Q: The target is the YolD-like protein from Campylobacter: MKNDRAKIFSSFNPLSTLSKALREQERQASQKLEIDEAKAYENLEILSTLKPGDNISLTYHDGFDCIHLSGLTTQINLKLQKINIAKTEINFNDIYDITKNS

The starting binder is a nanobody, numbered sequentially along its chain: QVQLQESGGGLVQAGGSLRLSCAASAAGFILYSMGWYRQAPGKERAAAAAAYNDGNTYAADSVKGRFTISRDNAKNTVYLQMNSLKPEDTAVYYCAAEARLGSGLRYWGQGTQVTVSS

Predicted structure:
């Protein structure tokens, strides 16, 4: 039996997913690399502890390229799973690597 | 990585109530969506209820109004309050945790038996 409700856990905003697919079709970007489970778990642990003002370094896929960024966290939204560094907004799911700087 | 441990299953008469608990050993529990699936004998596993990390909840039509999911992020625990139980609710109930990082993180518990006698 196919259970469409079993897939709800992997999708929090179907309309957002559709909009992302349309933008990717229009601009066609480089492939998004996947990180392994251990790295994903490690990133999730760090993200869950972030507060505004933390100094961080991260690498993420912006829809087209892999970008490295360092700076102070200005906003973190755990419900929407987004982080802001100055004017840049980054979805947690697009992060390859994140570390706290000393 | 994440370990999930269910408890609270058992035998109950129709019309009765049970409360399932699922304790998670997970860093970053607040970022996981938590849920309960169930599998009746001879049936496929199906989603029953979910508590998403954003605060929204889901309940399958067959249990709406009878089952209430809740979570306590401070205790890394999700609960399923099951009221007005029917014999067709008899199943093994599985706790699940999912996070949207990389290709997705998903973990399952071992399951707890719920049996509702007529």
């Amino acid at each position: 039996m196919k259970n469409d409700r079993a897939k709800i856990f992997s999708s929090f905003n179907p309309l957002s997913t559709l909009s992302k697919a349309l933008r990717e079709q229009e601009r066609q970007a480089s492939q998004k690399l996947e990180i392994d489970e251990a790295k994903a778990y490690e990133n999730l642990e760090i993200l869950s502890t972030l507060k505004p003002g933390d100094n961080i370094s991260l690498t993420y896929h912006d829809g087209f390229d892999c970008i490295h960024l360092s700076g102070l966290t200005t906003q973190i939204n755990l419900k929407l799973q987004k982080i802001n560094i100055a004017k840049t907004e980054i979805n947690f799911n697009d992060i390859y690597d994140i570390t706290k700087n000393s | 990585q994440v370990q999930l441990q269910e408890s609270g299953g058992g035998l109950v008469q129709a019309g009765g109530s049970l409360r399932l608990s699922c304790a998670a050993s997970a860093a970053g529990f607040i970022l996981y969506s938590m849920g309960w699936y169930r599998q009746a004998p001879g049936k496929e596993r199906a989603a029953a209820a979910a508590a998403y990390n954003d605060g929204n909840t889901y309940a399958a039509d067959s249990v709406k109004g009878r089952f209430t999911i809740s979570r306590d992020n401070a205790k890394n625990t999700v609960y399923l309050q099951m009221n007005s139980l029917k014999p067709e609710d008899t199943a093994v109930y599985y706790c699940a945790a999912e996070a949207r990082l990389g290709s997705g993180l998903r973990y399952w518990g071992q399951g707890t038996q719920v049996t509702v006698s007529s």

A: All structures and binding outcomes here come from computation, not measurement.

Q: The binder's Asn53, in CDR2, grazes target Leu78, Lys79 and Gln81. Would you expect Asn53Pro to destabilise the complex?

A: No, predicted stability stays about the same, so the parent sequence, the best design so far, is kept. Proline still brushes target Lys79 and Gln81, suggesting little depends on asparagine here.

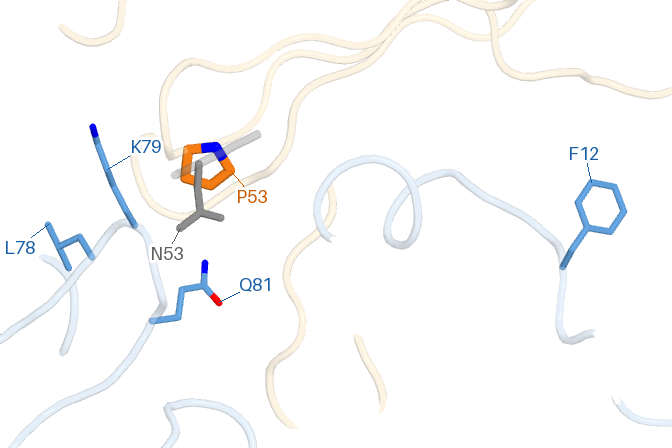
Asn53Pro near target Leu78, Lys79 and Gln81, with the old side chain gray, the new one orange and target residues blue. The close-ups each come from a single predicted structure, whose polar contacts are dashed; a bond that most other predictions lack is treated as absent in the text.

Q: In CDR3, Leu105 rests against target Glu37, Ala40 and Tyr41, while Arg106 skims target Ala6. Is Leu105Ile with Arg106Lys predicted to bind more tightly or more loosely?

A: More loosely, and the model finds no reliable placement. Isoleucine's branching may fit the target helix poorly, but either mutation could be responsible.

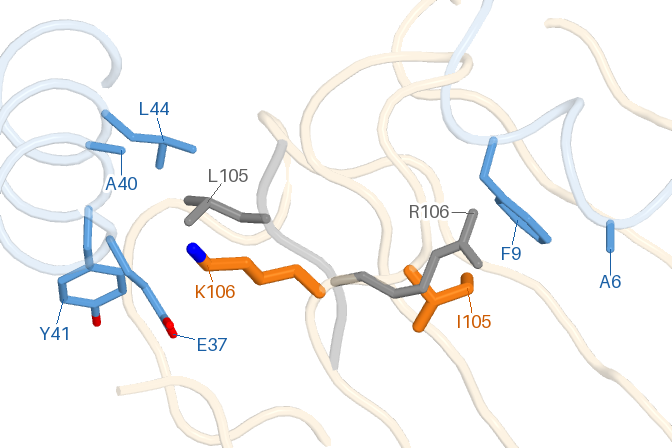
Leu105Ile and Arg106Lys on the parent's pose, near target Ala6, Glu37, Ala40 and Tyr41.

Q: Tyr52 in CDR2 grazes target Ile8 and Phe9. Does pairing Tyr52Phe with Leu105Gly, at that same helix contact, tighten predicted binding?

A: No, predicted binding is weaker, with an uncertain pose. Glycine removes the side chain that covered target Ala40 and Tyr41, a plausible cost, though the lost tyrosine hydroxyl may also matter.

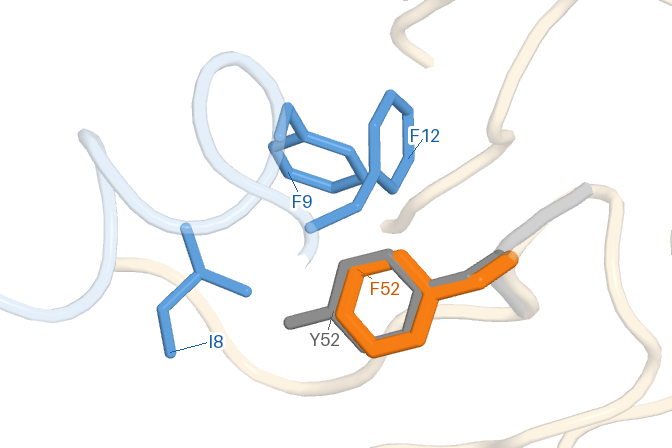
Tyr52Phe on the parent's pose, near target Ile8 and Phe9.

Q: Leu31 in CDR1 nestles among target Leu44, Ser48, Leu78, Gln81 and Phe92, its backbone hydrogen-bonding to Gln81. Should Leu31Val destabilise the complex?

A: No, stability is likely unchanged, and the parent sequence stays. Valine keeps target Leu44, Leu78 and Gln81 but loses the other contacts and the hydrogen bond. The binder shifts so that its Leu101 leaves target Asn43 and reaches Phe92, perhaps compensating.

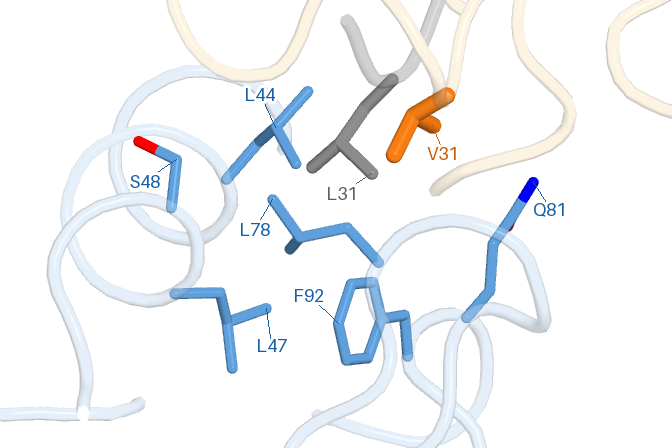
Leu31Val among target Leu44, Leu78, Gln81 and Phe92.

Q: Leu101 in CDR3 lies against target Ala40, Asn43 and Leu44. Is Leu101Asp expected to bind more tightly or more loosely?

A: More loosely, with no dependable pose. Burying a carboxylate against this largely nonpolar patch probably strips its water without providing a charged partner.

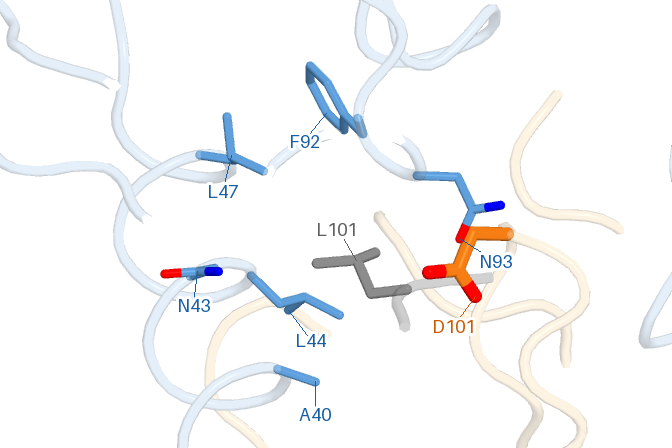
Leu101Asp on the parent's pose, near target Ala40, Asn43 and Leu44.

Q: Ser33 in CDR1 has no steady contact, and Ser103 in CDR3 just reaches target Glu34. Does Ser33Asn with Ser103Arg tighten predicted binding?

A: Yes, predicted binding is tighter, and this mutant becomes the parent sequence. In a shifted pose, Asn33 brushes target Phe9 and Arg103 packs against target Glu34. A long, positive side chain plausibly suits that acidic loop, although the two mutations share the credit.

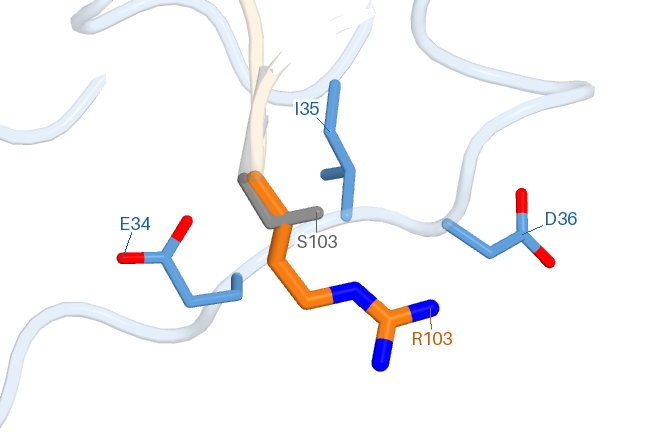
Ser103Arg beside target Glu34, Ile35 and Asp36.

Q: Tyr32 in CDR1 leans on target Leu44, and Tyr58 in CDR2 on target Ile8. Would you expect Tyr32Gly with Tyr58Phe to destabilise the complex?

A: Yes, it is likely much less stable, and its pose is unresolved. Removing the ring from target Leu44 and making CDR1 more flexible may explain this, but Tyr58Phe could contribute.

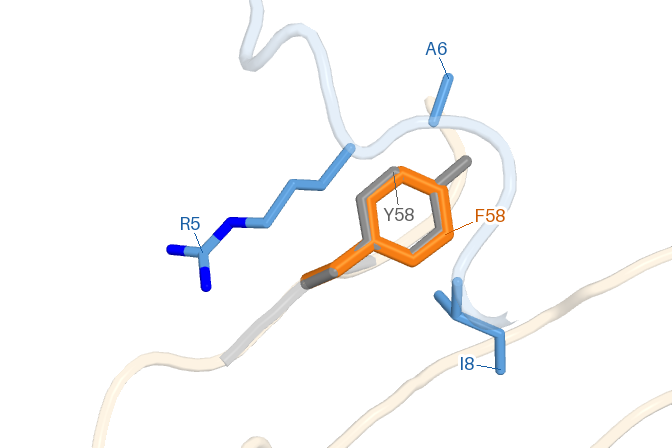
Tyr58Phe on the parent's pose, near target Arg5, Ala6 and Ile8.

Q: Asn53 now hydrogen-bonds to the backbone of target Leu78. Is Asn53Gln predicted to bind more tightly or more loosely?

A: Neither; predicted binding is similar, and asparagine stays. The longer amide bonds to the backbone of target Lys79 instead and rests on target Gln81, apparently an even trade.

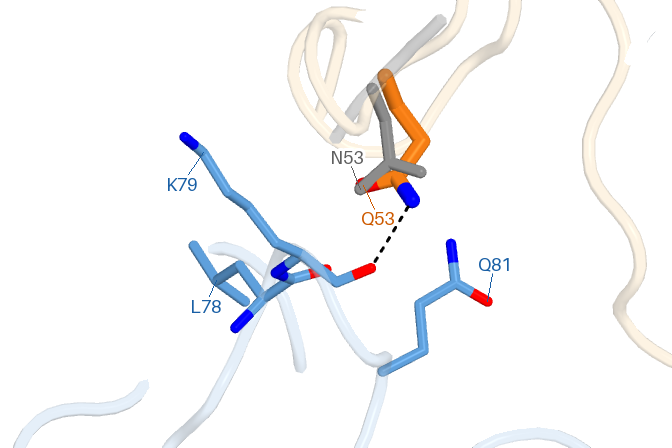
Asn53Gln beside target Leu78, Lys79 and Gln81.

Q: Gly35 in CDR1 skims target Phe9, while Tyr58 sits on target Ile8. Does Gly35His with Tyr58Ile tighten predicted binding?

A: No, predicted binding is far weaker, with no trustworthy pose. Histidine may crowd a spot that had no side chain, or isoleucine may replace the flat ring poorly.

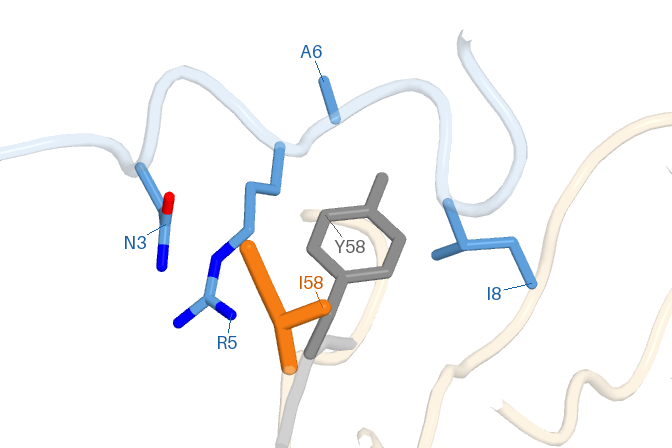
Tyr58Ile on the parent's pose, near target Arg5, Ala6 and Ile8.

Q: Leu31 still fills the patch around target Leu44 and Phe92, and Tyr52 grazes target Ile8. Should Leu31Val with Tyr52Phe destabilise the complex?

A: Yes, it is likely destabilised, and the placement becomes uncertain. Valine alone was tolerated in the earlier parent sequence, so the cost may come from phenylalanine, the combination or the changed background.

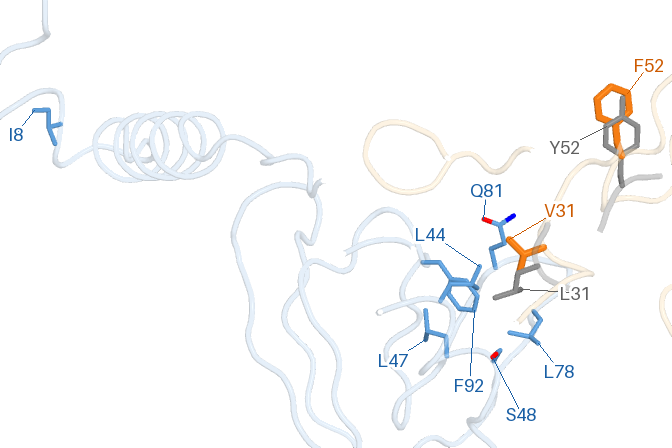
Leu31Val and Tyr52Phe with target Ile8, Leu44, Gln81 and Phe92.

Q: Leu31 and Tyr32 both press on target Leu44. Is Leu31Ile with Tyr32Val expected to bind more tightly or more loosely?

A: Much more loosely, without a settled pose. Two adjacent residues that branch close to the backbone may distort CDR1, and valine lacks tyrosine's reach.

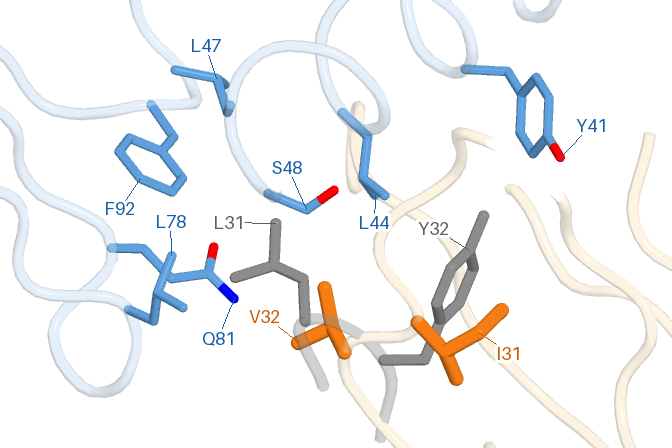
Leu31Ile and Tyr32Val on the parent's pose, near target Tyr41, Leu44 and Phe92.

Q: Ala50 in CDR2 grazes target Ile8, and Leu101 now packs only against target Leu44. Does Ala50Ile with Leu101Met tighten predicted binding?

A: Yes, this mutant is predicted to bind more tightly and becomes the parent sequence. Ile50 meets target Phe9. Met101 spans target Ile35, Ala40, Asn43, Leu44 and Phe92, with a backbone hydrogen bond to Asn93. As the pose moves, binder Arg103 forms a salt bridge with target Glu34, while binder Tyr32 leaves target Leu44. Fuller nonpolar packing by either or both mutations probably helps.

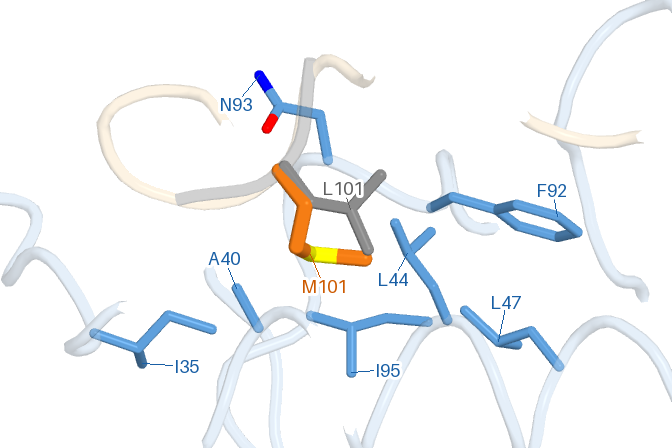
Leu101Met among target Ile35, Ala40, Leu44, Phe92 and Asn93.

Q: Gly28 in CDR1 skims target Ser48, and Asp54 in CDR2 skims target Lys79. Would you expect Gly28Glu with Asp54Gly to destabilise the complex?

A: Yes, severely, in a prediction that yields no clear pose. The new glutamate may be repelled by target Glu45, while Asp54Gly removes a negative charge near target Lys79.

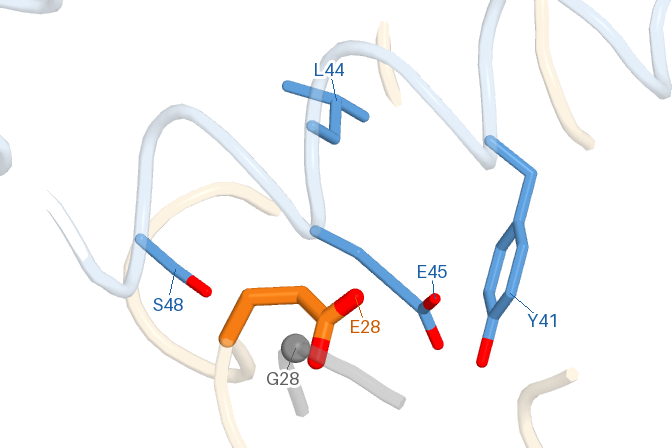
Gly28Glu near target Tyr41, Glu45 and Ser48.

Q: Gly35 now has no steady contact, and Tyr52 still grazes target Ile8. Is Gly35Asp with Tyr52Gly predicted to bind more tightly or more loosely?

A: More loosely. Neither new residue holds a contact, and the binder shifts, putting its Ile50 on target Leu22 and its Tyr58 on target Leu18. The contacts do not explain the loss.

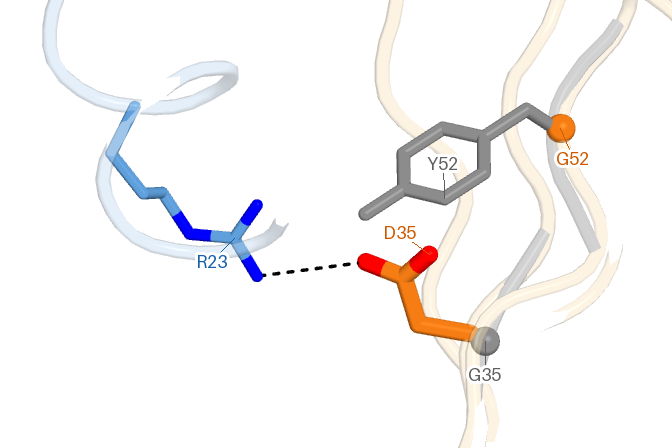
Tyr52Gly and Gly35Asp with target Arg23, the old binder overlaid on the new pose.

Q: Leu31 keeps its patch around target Leu44, and the backbone of Gly102 in CDR3 hydrogen-bonds to target Asn93. Does Leu31Arg with Gly102Leu tighten predicted binding?

A: No, predicted binding is far weaker, and the binder cannot be placed reliably. Arginine brings charge into a greasy site, and leucine may prevent a close backbone approach; either could suffice.

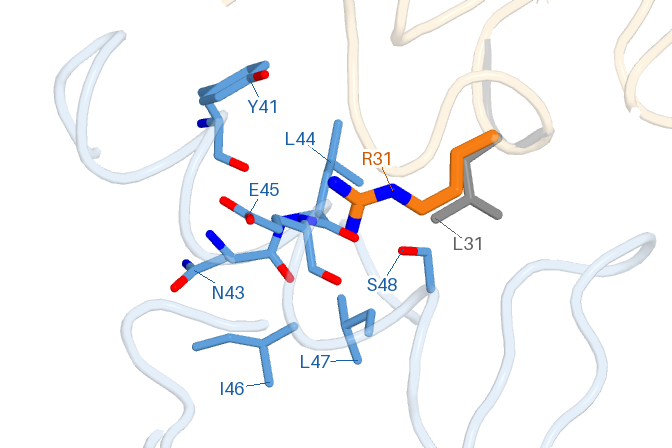
Leu31Arg on the parent's pose, near target Leu44, Leu47 and Ser48.

Q: Ala26 in CDR1 brushes target Tyr41, and Glu98 in CDR3 brushes target Phe9. Should Ala26Ser with Glu98Pro destabilise the complex?

A: Yes, it is likely far less stable, with a doubtful pose. Such light contacts explain little, but proline at the base of CDR3 may misshape the loop.

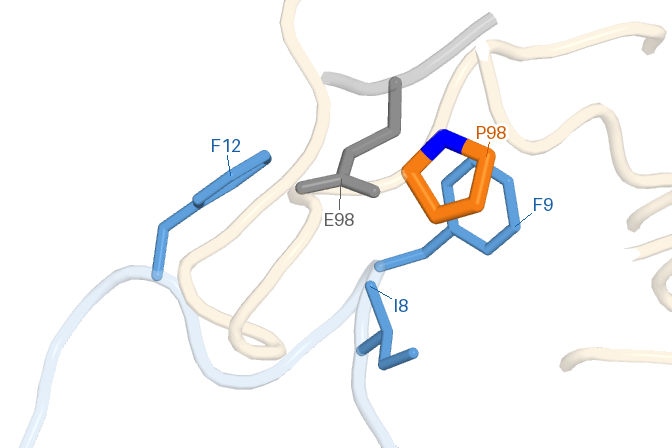
Glu98Pro on the parent's pose, near target Ile8, Phe9 and Phe12.

Q: Arg100 in CDR3 lightly touches target Gln81 and Asn93, as Tyr52 does target Ile8. Is Tyr52His with Arg100Glu expected to bind more tightly or more loosely?

A: Neither; it should bind about as well, so the parent sequence stands. The pose shifts, His52 has no steady contact, and Glu100 forms a salt bridge with target Arg23, which may offset what is lost.

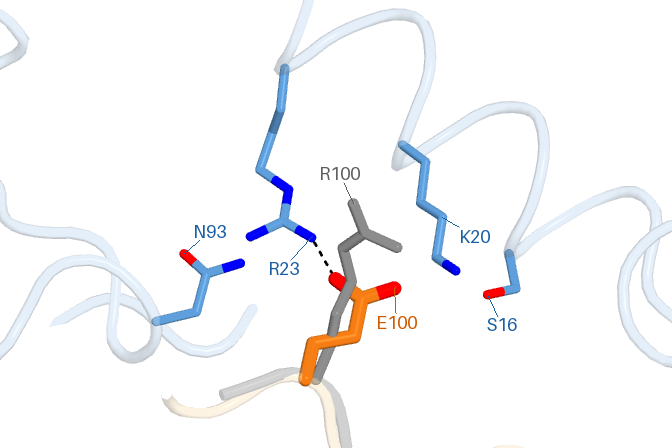
Arg100Glu with target Lys20, Arg23 and Asn93, the old binder overlaid on the new pose.

Q: Gly104 in CDR3 makes no steady target contact. Does Gly104Leu tighten predicted binding?

A: Yes, predicted binding is far tighter, and this mutant becomes the parent sequence. Leucine itself only grazes target Glu34, but the pose shifts. Binder Gly102 gains backbone-to-backbone hydrogen bonds with target Ile35 and Asn93, and binder Tyr32 returns to target Leu44. Met101 loses target Ile35, and Arg103 loses its salt bridge. The benefit seems indirect: replacing a flexible glycine may settle CDR3 into a shape that pairs with the target backbone.

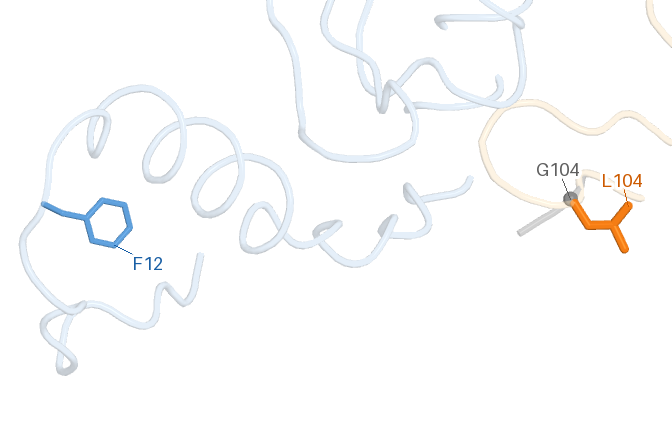
Gly104Leu with target Phe12.

Q: Met101 covers target Ala40, Leu44 and Phe92 and bonds through its backbone to Asn93, while Leu104 grazes target Glu34. Would you expect Met101Leu with Leu104Ile to destabilise the complex?

A: Yes, it is likely destabilised, and the parent sequence is kept. Leu101 retains target Leu44 and Phe92 but loses Ala40 and the hydrogen bond, while Ile104 still skims target Glu34. This hints that methionine's reach matters, though isoleucine could also alter the loop.

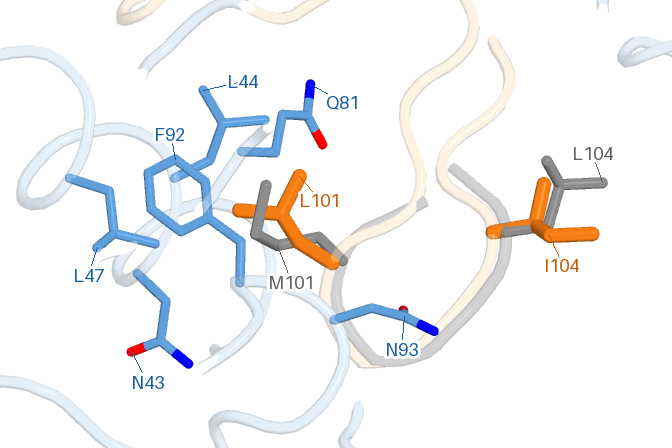
Met101Leu and Leu104Ile near target Leu44, Phe92 and Asn93, the old binder overlaid on the new pose.

Q: Which design comes out best overall?

A: The one carrying Ser33Asn, Ala50Ile, Leu101Met, Ser103Arg and Gly104Leu, which has a confidently modelled interface and far better predicted binding than the start: QVQLQESGGGLVQAGGSLRLSCAASAAGFILYNMGWYRQAPGKERAAAAIAYNDGNTYAADSVKGRFTISRDNAKNTVYLQMNSLKPEDTAVYYCAAEARMGRLLRYWGQGTQVTVSS

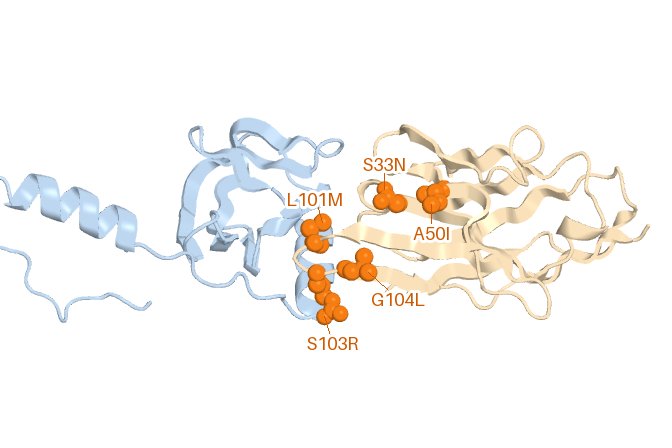
The final complex, with the target pale blue, the binder pale orange and the changed side chains as orange spheres.

Q: What does this target want from a binder?

A: The predictions favor nonpolar cover of the patch around target Leu44 and Phe92, supplied by binder Leu31 and Met101, with Tyr32 also on Leu44. Binder Leu105 and Tyr107 continue along the target helix, the first packing on Glu37 and Ala40 and the second hydrogen-bonding to Glu37. The binder's Gln1, Val2 and Ala27 add contacts around target Tyr41 and Glu45.

In CDR3, they favor Gly102 pairing with the backbone of target Ile35 and Asn93, a long, positive Arg103 beside target Glu34, Asp36 and Glu37, and leucine over glycine at 104, the only gain traced to a single mutation. Binder position 53 tolerates several side chains.

They disfavor a negative charge at binder position 101. With less certainty, since these come from paired mutations, they also disfavor charge at 31, small residues at 32 or 105, replacing Gly28, Gly35, Tyr58 or Gly102, and proline at the base of CDR3.